Reading a Binding Site Through Its Substitutions: A Minibinder for a Crp/Fnr Family Regulator

One arginine stands out in this binding site: it is the only basic residue there, while the other charged residues are all acidic. The target is a transcriptional regulator of the Crp/Fnr family from Acaryochloris, and the binder is a small helical protein.

Target sequence: MSQTQISPALSSFHWSQLLEEVYQGRQTYDYKRGFNIVLHSYDIWIVCRGIVQLHTSDGEGNEAILGLACPEMPFGLPLTQVYPYTATALTDVVLMRISQQELEQSPILAQGIQVQLNRRLQQTEALLALNLHRRVSERFQELLLLLAREIGEQVPNGCRIGARLTHQQIAGLIGATRVTATRILGELRKEGWLSIDKTRHIILHGSSIVDFQ

Starting binder sequence: MLKFNYDKDDDEQVEKFKSILRENPKEDWDEFMGNLENQILAAARSTGDPEKRRQAYRLLRRVKEAFYELEQ

Co-folded model of the target and the binder:
């Protein structure tokens, strides 16, 4: 008996409809690609469109990427204990803002956000588990497969990843240097495992996607 | 408005930022915080000097902390 099969499918369908209803008449906030999104102590952001990078830094200047908030996903200070916590628009984004008080007063919103938090948890665990692969090239490939699942778009020659990650950002996610990430990207491209389109988005070719199965 | 500067004392920059927030309605606070955060992160990512990068990230932590404290 599989409980996960019923929950994710049903909640995803209803959440999309709820988001459309919630968006009617609600203020949205636009951020251009590259801009930081201001976070608030008692409010949650929900991504309506676009992709947000979540990250932290220490007092020594080291940055770590914590994950991506994709469409429908919540993010914000009430959902983390990591400090400092910074959100940056990886694409142009449209967000809406929900207070914790509003969530406490709406079981339907709370249920929808809980489903999307499961998506965030699954992504976070998958990103953490990447580091179990001893070879950096395997971590790179697994990262791209995860991104294709999260933000992929079907195109004629495969699956297009819907955000442009820099080589430094990829390196941070897989625990490697930028130079190493650049080299591995070149190798995967030469092998035909991926290509890069004219807008500099990565496309995973069909044979790469079959390996998901 | 407040411009991030490596040469200024961190405590001074934090107190100036707090002053700007207190002098303006909360509707404007996101613009001030976002502008300052963008400046600090851009500076941190563009410098080759590790000590300047460390200063920028420490200051970022402090200005965000101040923002959250005043917001409450």
């Amino acid at each position: 008996m599989s409980q996960t099969q019923i929950s994710p499918a049903l909640s995803s369908f209803h959440w999309s409809q709820l988001l459309e209803e919630v968006y009617q008449g609600r203020q949205t906030y636009d951020y251009k690609r590259g801009f930081n999104i201001v976070l608030h102590s008692y409010d949650i952001w929900i991504v309506c469109r676009g992709i947000v990078q979540l990250h932290t830094s220490d007092g020594e200047g080291n940055e770590a990427i914590l994950g991506l908030a994709c469409p429908e996903m919540p993010f914000g200070l009430p959902l983390t204990q990591v400090y400092p916590y910074t959100a940056t628009a990886l694409t142009d984004v449209v967000l809406m803002r929900i207070s914790q008080q509003e969530l406490e007063q709406s079981p339907i919103l709370a249920q929808g956000i809980q489903v999307q938090l499961n998506r965030r948890l699954q992504q976070t665990e998958a990103l953490l588990a990447l580091n179990l692969h001893r070879r950096v090239s395997e971590r790179f490939q697994e990262l791209l497969l995860l991104l294709a699942r999260e933000i992929g778009e079907q195109v004629p020659n495969g699956c297009r990843i819907g955000a442009r990650l820099t080589h430094q950002q990829i390196a941070g996610l897989i625990g490697a240097t930028r130079v190493t990430a650049t080299r591995i990207l070149g190798e995967l491209r030469k092998e035909g495992w991926l290509s890069i389109d004219k807008t500099r988005h990565i496309i995973l070719h069909g044979s790469s996607i079959v390996d998901f199965q | 408005m407040l411009k991030f500067n490596y040469d200024k004392d961190d405590d001074e920059q934090v107190e100036k930022f707090k002053s700007i927030l207190r002098e303006n309605p909360k509707e404007d606070w996101d613009e001030f915080m976002g502008n300052l955060e963008n400046q600090i992160l851009a500076a941190a990512r563009s410098t080759g000097d590790p000590e300047k990068r460390r200063q920028a990230y420490r200051l970022l932590r402090r200005v965000k902390e101040a923002f959250y404290e005043l917001e409450q």

The arginine is the target's Arg97. In the starting design, binder residue Asp30 forms a salt bridge with it and a hydrogen bond with the target's His40. Around this pair, the target offers a nonpolar patch at Val38, an acidic stretch at Glu60 and Glu63, and a rim formed by Leu77 and Tyr83. The binder covers these with its second and third helices. The structures are models, and whether a substitution strengthens, weakens or preserves binding was likewise judged by computation, not by experiment. Each design below is compared with the running best, which at first is the starting design.

1. The first design combines E37N and L41I, both on helix 2. Glu37 packs against the target's Asn36, while Leu41 makes only light contact with Asn36, Glu63 and Thr86. Together, E37N and L41I are predicted to disfavor complex formation strongly, and the running best is unchanged. The model no longer places the binder reliably, so there are no new contacts to interpret. Nor can the loss be assigned to either substitution alone.

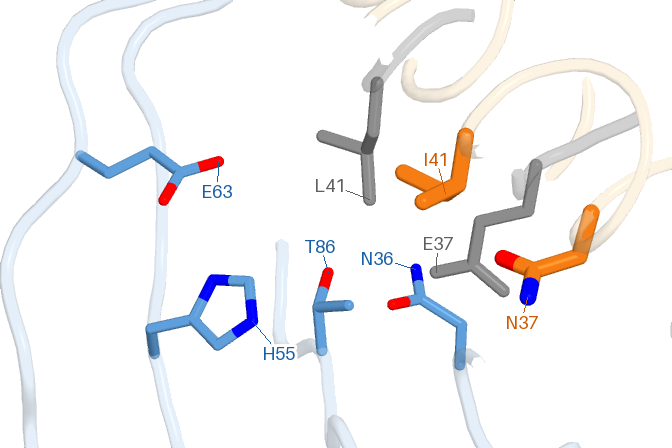
Close-up of E37N and L41I beside the target's Asn36, His55, Glu63 and Thr86, with the old side chains gray, the new ones orange and the target's residues blue. Each close-up shows one of several predicted models, with close polar atoms joined by dashes; the text counts only contacts that most of the models share.

2. The next design carries R58E on helix 3, where Arg58 has no lasting contact with the target. What R58E does to predicted binding, relative to the running best, is essentially nothing, and the running best stays. Glu58 also finds no steady partner. Nearby, Tyr57 shifts onto the target's Gly59 and gives up its packing on Ser57 and Glu63, and the backbone hydrogen bond from Arg61 to Tyr83 disappears. A side chain that is not engaged can probably change its charge at little cost.

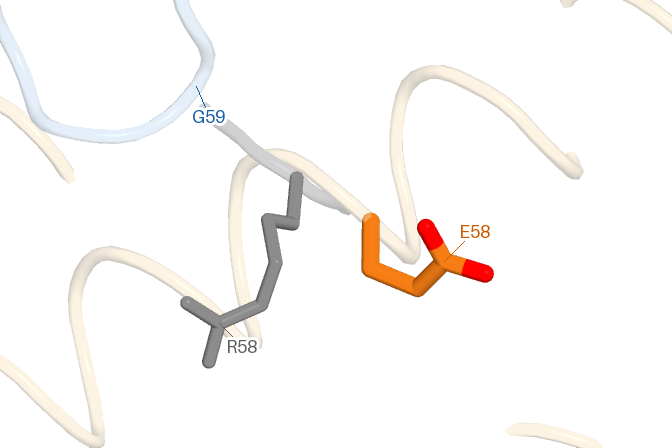
Close-up of R58E beside the target's Gly59.

3. This design pairs R61K with Y68S, both on helix 3. Arg61 packs on the target's Tyr83 and hydrogen-bonds to it through its own backbone; Tyr68 packs on Leu77 and Tyr83. Carrying both substitutions, the binder is predicted to form a far weaker interaction than that of the running best, which is kept. No dependable placement emerges. Serine is much smaller than tyrosine and has no aromatic ring, so lost packing may contribute, but the pair leaves the two effects entangled.

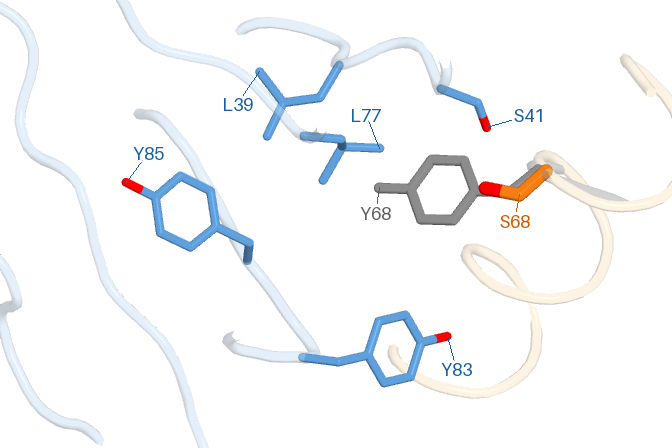
Close-up of Y68S, laid onto the earlier design's pose, beside the target's Leu39, Ser41, Leu77, Tyr83 and Tyr85.

4. Here the only substitution is R53K, on helix 3. Arg53 just grazes the target's Gly61. Modeling suggests that, upon R53K, the binder gains affinity for the target, and this design becomes the running best. Lys53 now packs on Gly61. Lysine keeps the positive charge, so the closer fit of its side chain against the glycine is a plausible reason.

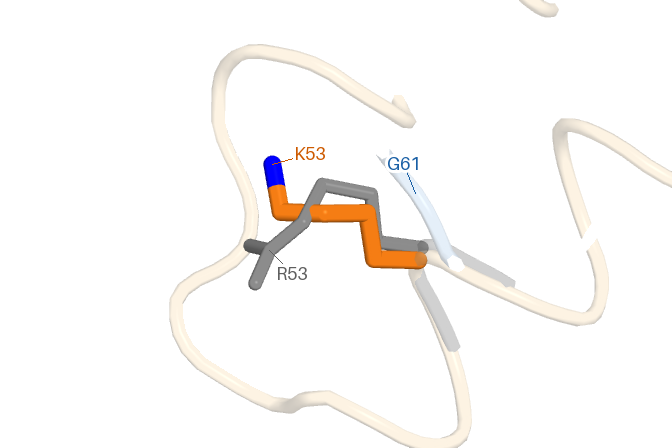
Close-up of R53K beside the target's Gly61.

5. This design joins L41M on helix 2 to R54F on helix 3. Leu41 lightly touches the target's Asn36, His55 and Thr86, and Arg54 packs on Glu60. Scored together, L41M and R54F receive a computed verdict of heavy loss, and the running best is retained. The variant has no trustworthy bound arrangement. Phenylalanine removes a positive charge that faced an acidic residue, which may matter, though L41M could share the blame.

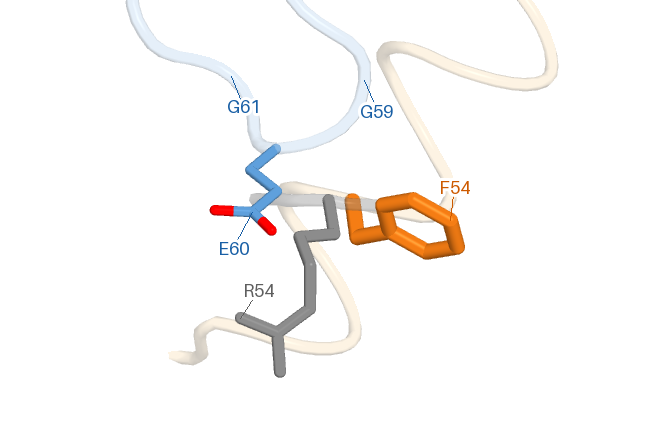
Close-up of R54F beside the target's Gly59, Glu60 and Gly61.

6. Two helix 2 substitutions come next, G34A and E37D. Gly34 lies lightly against the target's Val38, and Glu37 packs on Asn36. In terms of predicted binding, the pair is a large step backward from the running best, which stays in place. Yet Ala34 still brushes Val38, and Asp37 both packs on Asn36 and hydrogen-bonds to it. Elsewhere, Lys64 exchanges its packing on Pro84 for a hydrogen bond to Thr86, and Asn38 loses its hydrogen bond to the side chain of Asn36. These modest shifts do not explain so large a loss.

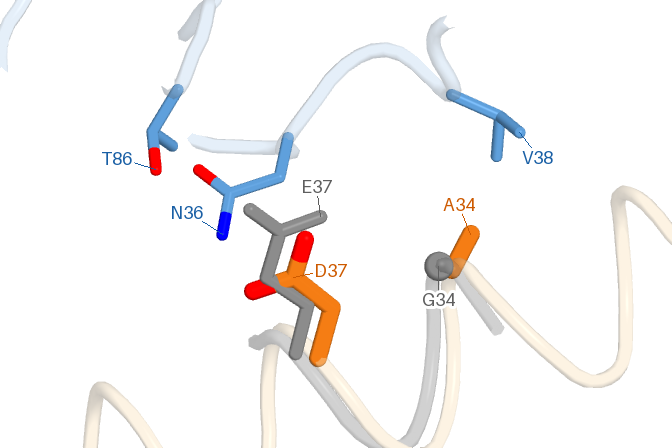
Close-up of G34A and E37D beside the target's Asn36, Val38 and Thr86.

7. Y68H changes a single helix 3 residue, the tyrosine that packs on the target's Leu77 and Tyr83. The substitution is predicted to disfavor complex formation strongly, so the running best remains. The modelled complex is too uncertain to yield contacts. Because nothing else was altered, the loss belongs to this position. Histidine is aromatic but smaller and more polar than tyrosine, and probably covers this rim less well.

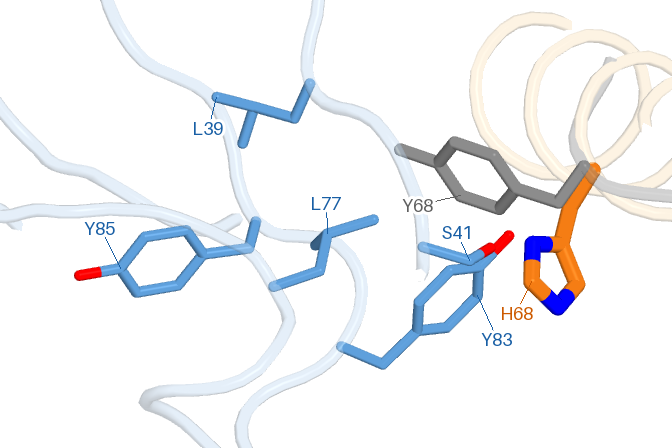
Close-up of Y68H, laid onto the earlier design's pose, beside the target's Leu39, Ser41, Leu77, Tyr83 and Tyr85.

8. K64E, again a lone substitution on helix 3, reverses a charge. Lys64 packs on the target's Pro84, and its side chain hydrogen-bonds to the backbone of Tyr85. What K64E does to predicted binding, relative to the running best, is reduce it greatly; the running best is not replaced. No reliable contacts can be read for Glu64. The likeliest culprit is the negative charge introduced at this spot.

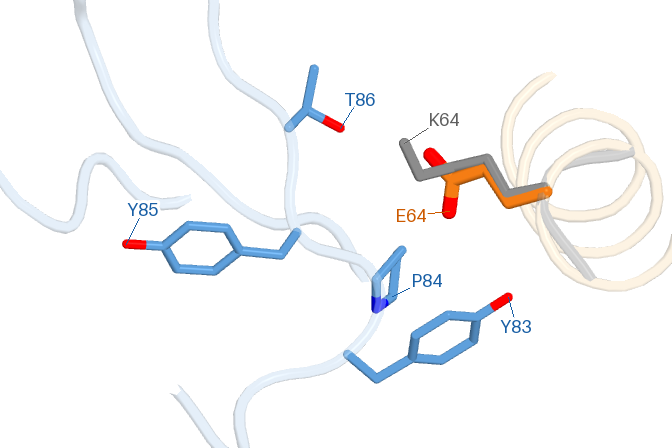
Close-up of K64E, laid onto the earlier design's pose, beside the target's Tyr83, Pro84, Tyr85 and Thr86.

9. This design combines Y57F and K64L on helix 3. Tyr57 packs on the target's Ser57, Gly61 and Glu63 and hydrogen-bonds to Glu63; Lys64 has the contacts just described. With both in place, the binder is predicted to form a stronger interaction than that of the running best, and it takes over that role. Phe57 keeps the packing but not the hydrogen bond, while Leu64 lies lightly against Tyr83, Pro84 and Thr86. Asn38 loses its hydrogen bond to the side chain of Asn36. Retained aromatic packing and a nonpolar residue at 64 may both help, but their shares are unknown.

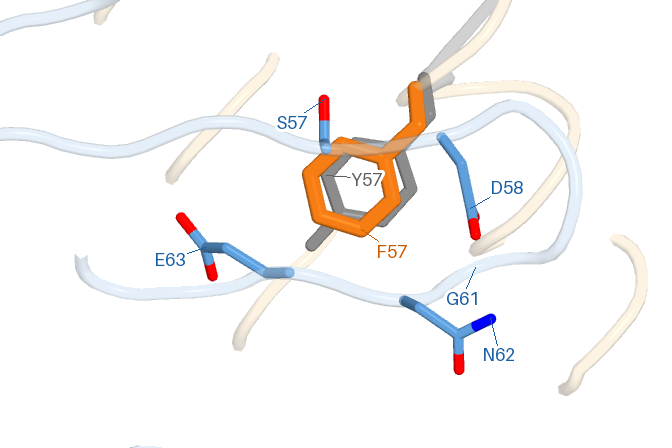
Close-up of Y57F beside the target's Ser57, Asp58, Gly61, Asn62 and Glu63.

10. F57N is paired with Q72F, at the binder's last residue. Phe57 packs on the target's Ser57, Gly61 and Glu63, whereas Gln72 has no settled contact. Modeling suggests that, upon these substitutions, the binder loses a great deal of affinity, and the running best holds. Neither new side chain can be placed with confidence. Asparagine is small and polar and cannot supply an aromatic face, a probable factor, although Q72F was not tested separately.

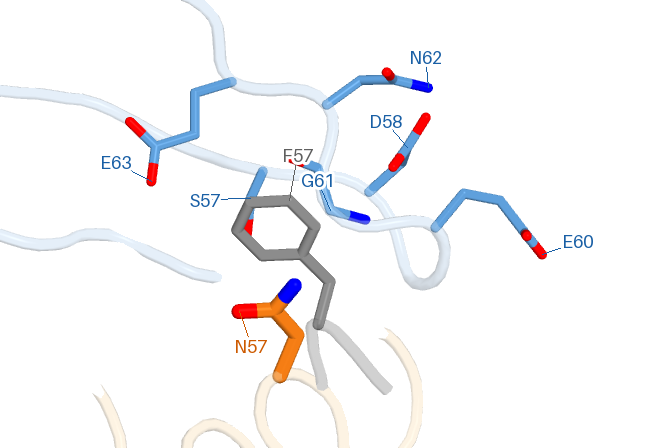
Close-up of F57N beside the target's Ser57, Asp58, Glu60, Gly61, Asn62 and Glu63.

11. The design here carries R45L on helix 2 and K53I on helix 3. Arg45 forms a salt bridge with the target's Glu63, and Lys53 packs on Gly61. Scored as a pair, R45L and K53I earn a predicted verdict of severe loss, and the running best carries on. The model gives no clear interface. Both substitutions remove positive charge near an acidic part of the target, which plausibly hurts, but the pair cannot show which removal costs more.

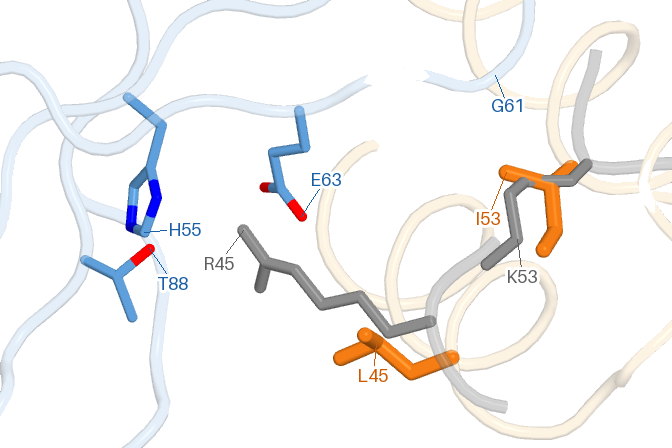
Close-up of R45L and K53I, laid onto the earlier design's pose, beside the target's His55, Gly61, Glu63 and Thr88.

12. D30L replaces the helix 2 aspartate that packs on the target's Val38, hydrogen-bonds to His40 and forms the salt bridge with Arg97. In terms of predicted binding, D30L is a large step backward from the running best, which is left unaltered. Leu30 packs on Val38 and His40. Tyr68 gains a hydrogen bond to the backbone of Leu39 but leaves Tyr83; Glu71 moves its hydrogen bond from His40 to Ser41; and Phe67 no longer packs on His40. The probable reason is charge: leucine adds nonpolar contact but cannot pair with Arg97.

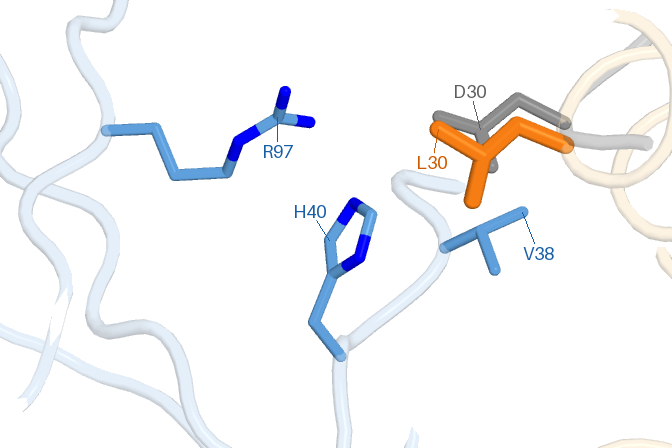
Close-up of D30L beside the target's Val38, His40 and Arg97.

13. F67L and E71Y sit together near the end of helix 3. Phe67 packs on the target's Val38 and His40, and Glu71 packs on His40 and hydrogen-bonds to it. The two substitutions are predicted to disfavor complex formation strongly, and the running best persists. No firm contacts can be assigned. The pair removes an aromatic ring and a negative charge from the surroundings of His40; either change could be responsible.

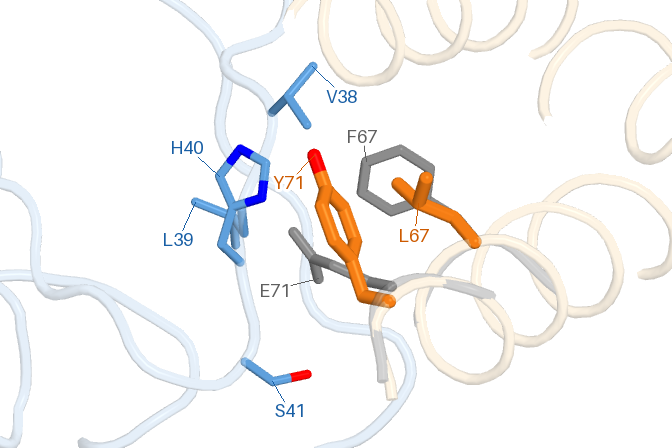
Close-up of F67L and E71Y, laid onto the earlier design's pose, beside the target's Val38, Leu39, His40 and Ser41.

14. E65T alters a helix 3 residue whose backbone, not its side chain, hydrogen-bonds to the target's Tyr83. What E65T does to predicted binding, relative to the running best, is essentially nothing, so it is not carried forward. Thr65 keeps the backbone hydrogen bond and adds one from its side chain to Tyr83, while Asn38 loses its packing on Phe35. The preserved backbone contact may explain why the change is tolerated.

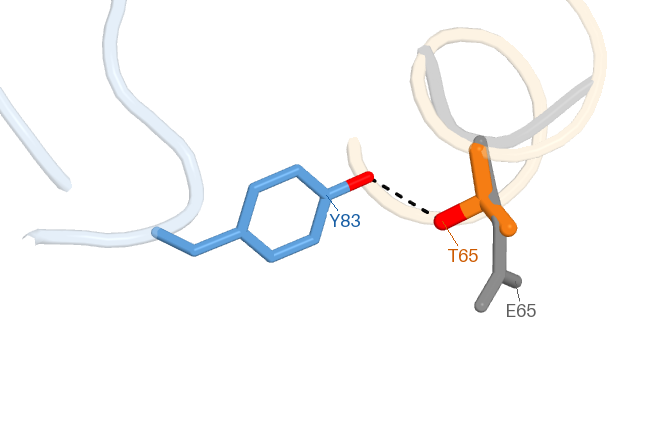
Close-up of E65T beside the target's Tyr83.

15. This design combines E37M on helix 2 with R54K on helix 3. Glu37 packs on the target's Asn36, and Arg54 packs on Glu60. Carrying both, the binder is predicted to interact more strongly with the target than the running best does, and it becomes the new running best. Met37 packs on Asn36 and also on Thr86; Lys54 packs on Glu60 and forms a salt bridge with it. Asn38 regains its hydrogen bond to the side chain of Asn36 but no longer packs there. A longer nonpolar side chain at 37 and a retained positive charge at 54 both suit their surroundings, though their contributions are not separated.

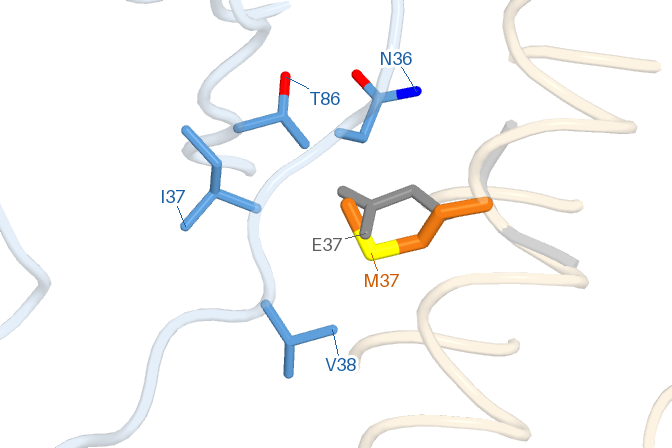
Close-up of E37M beside the target's Asn36, Ile37, Val38 and Thr86.

The last running best is the overall best. It differs from the starting design by E37M, R53K, R54K, Y57F and K64L, and is predicted to bind far better.

Final binder sequence: MLKFNYDKDDDEQVEKFKSILRENPKEDWDEFMGNLMNQILAAARSTGDPEKKKQAFRLLRRVLEAFYELEQ

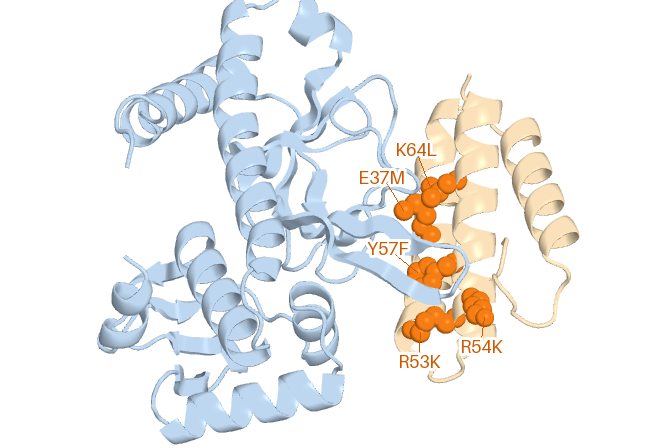
The whole final complex, with the target pale blue, the binder pale orange and the side chains that differ from the start shown as orange spheres.

What does this target want from a binder? The predictions most clearly favor an acidic residue at 30, facing Arg97 and His40, and tyrosine at 68, against Leu77 and Tyr83. Each was tested by a substitution made alone, and nonpolar contact did not make up for the lost charge at 30.

Facing the acidic stretch, they favor lysine at 53, and probably positive charge at 45 and 54. An aromatic residue at 57 seems to suit the surface around Gly61, and phenylalanine at 67 with glutamate at 71 seems to suit Val38 and His40, but the evidence for these comes from paired substitutions. So does the case for methionine at 37, where asparagine and aspartate both appeared in losing pairs.

At 64, a negative charge is best avoided, while leucine is acceptable. Position 65 tolerates threonine. Position 58 tolerated a charge reversal in the starting design, but in the final model Arg58 contacts Gly59 and forms a salt bridge with Glu60, so that freedom may no longer hold.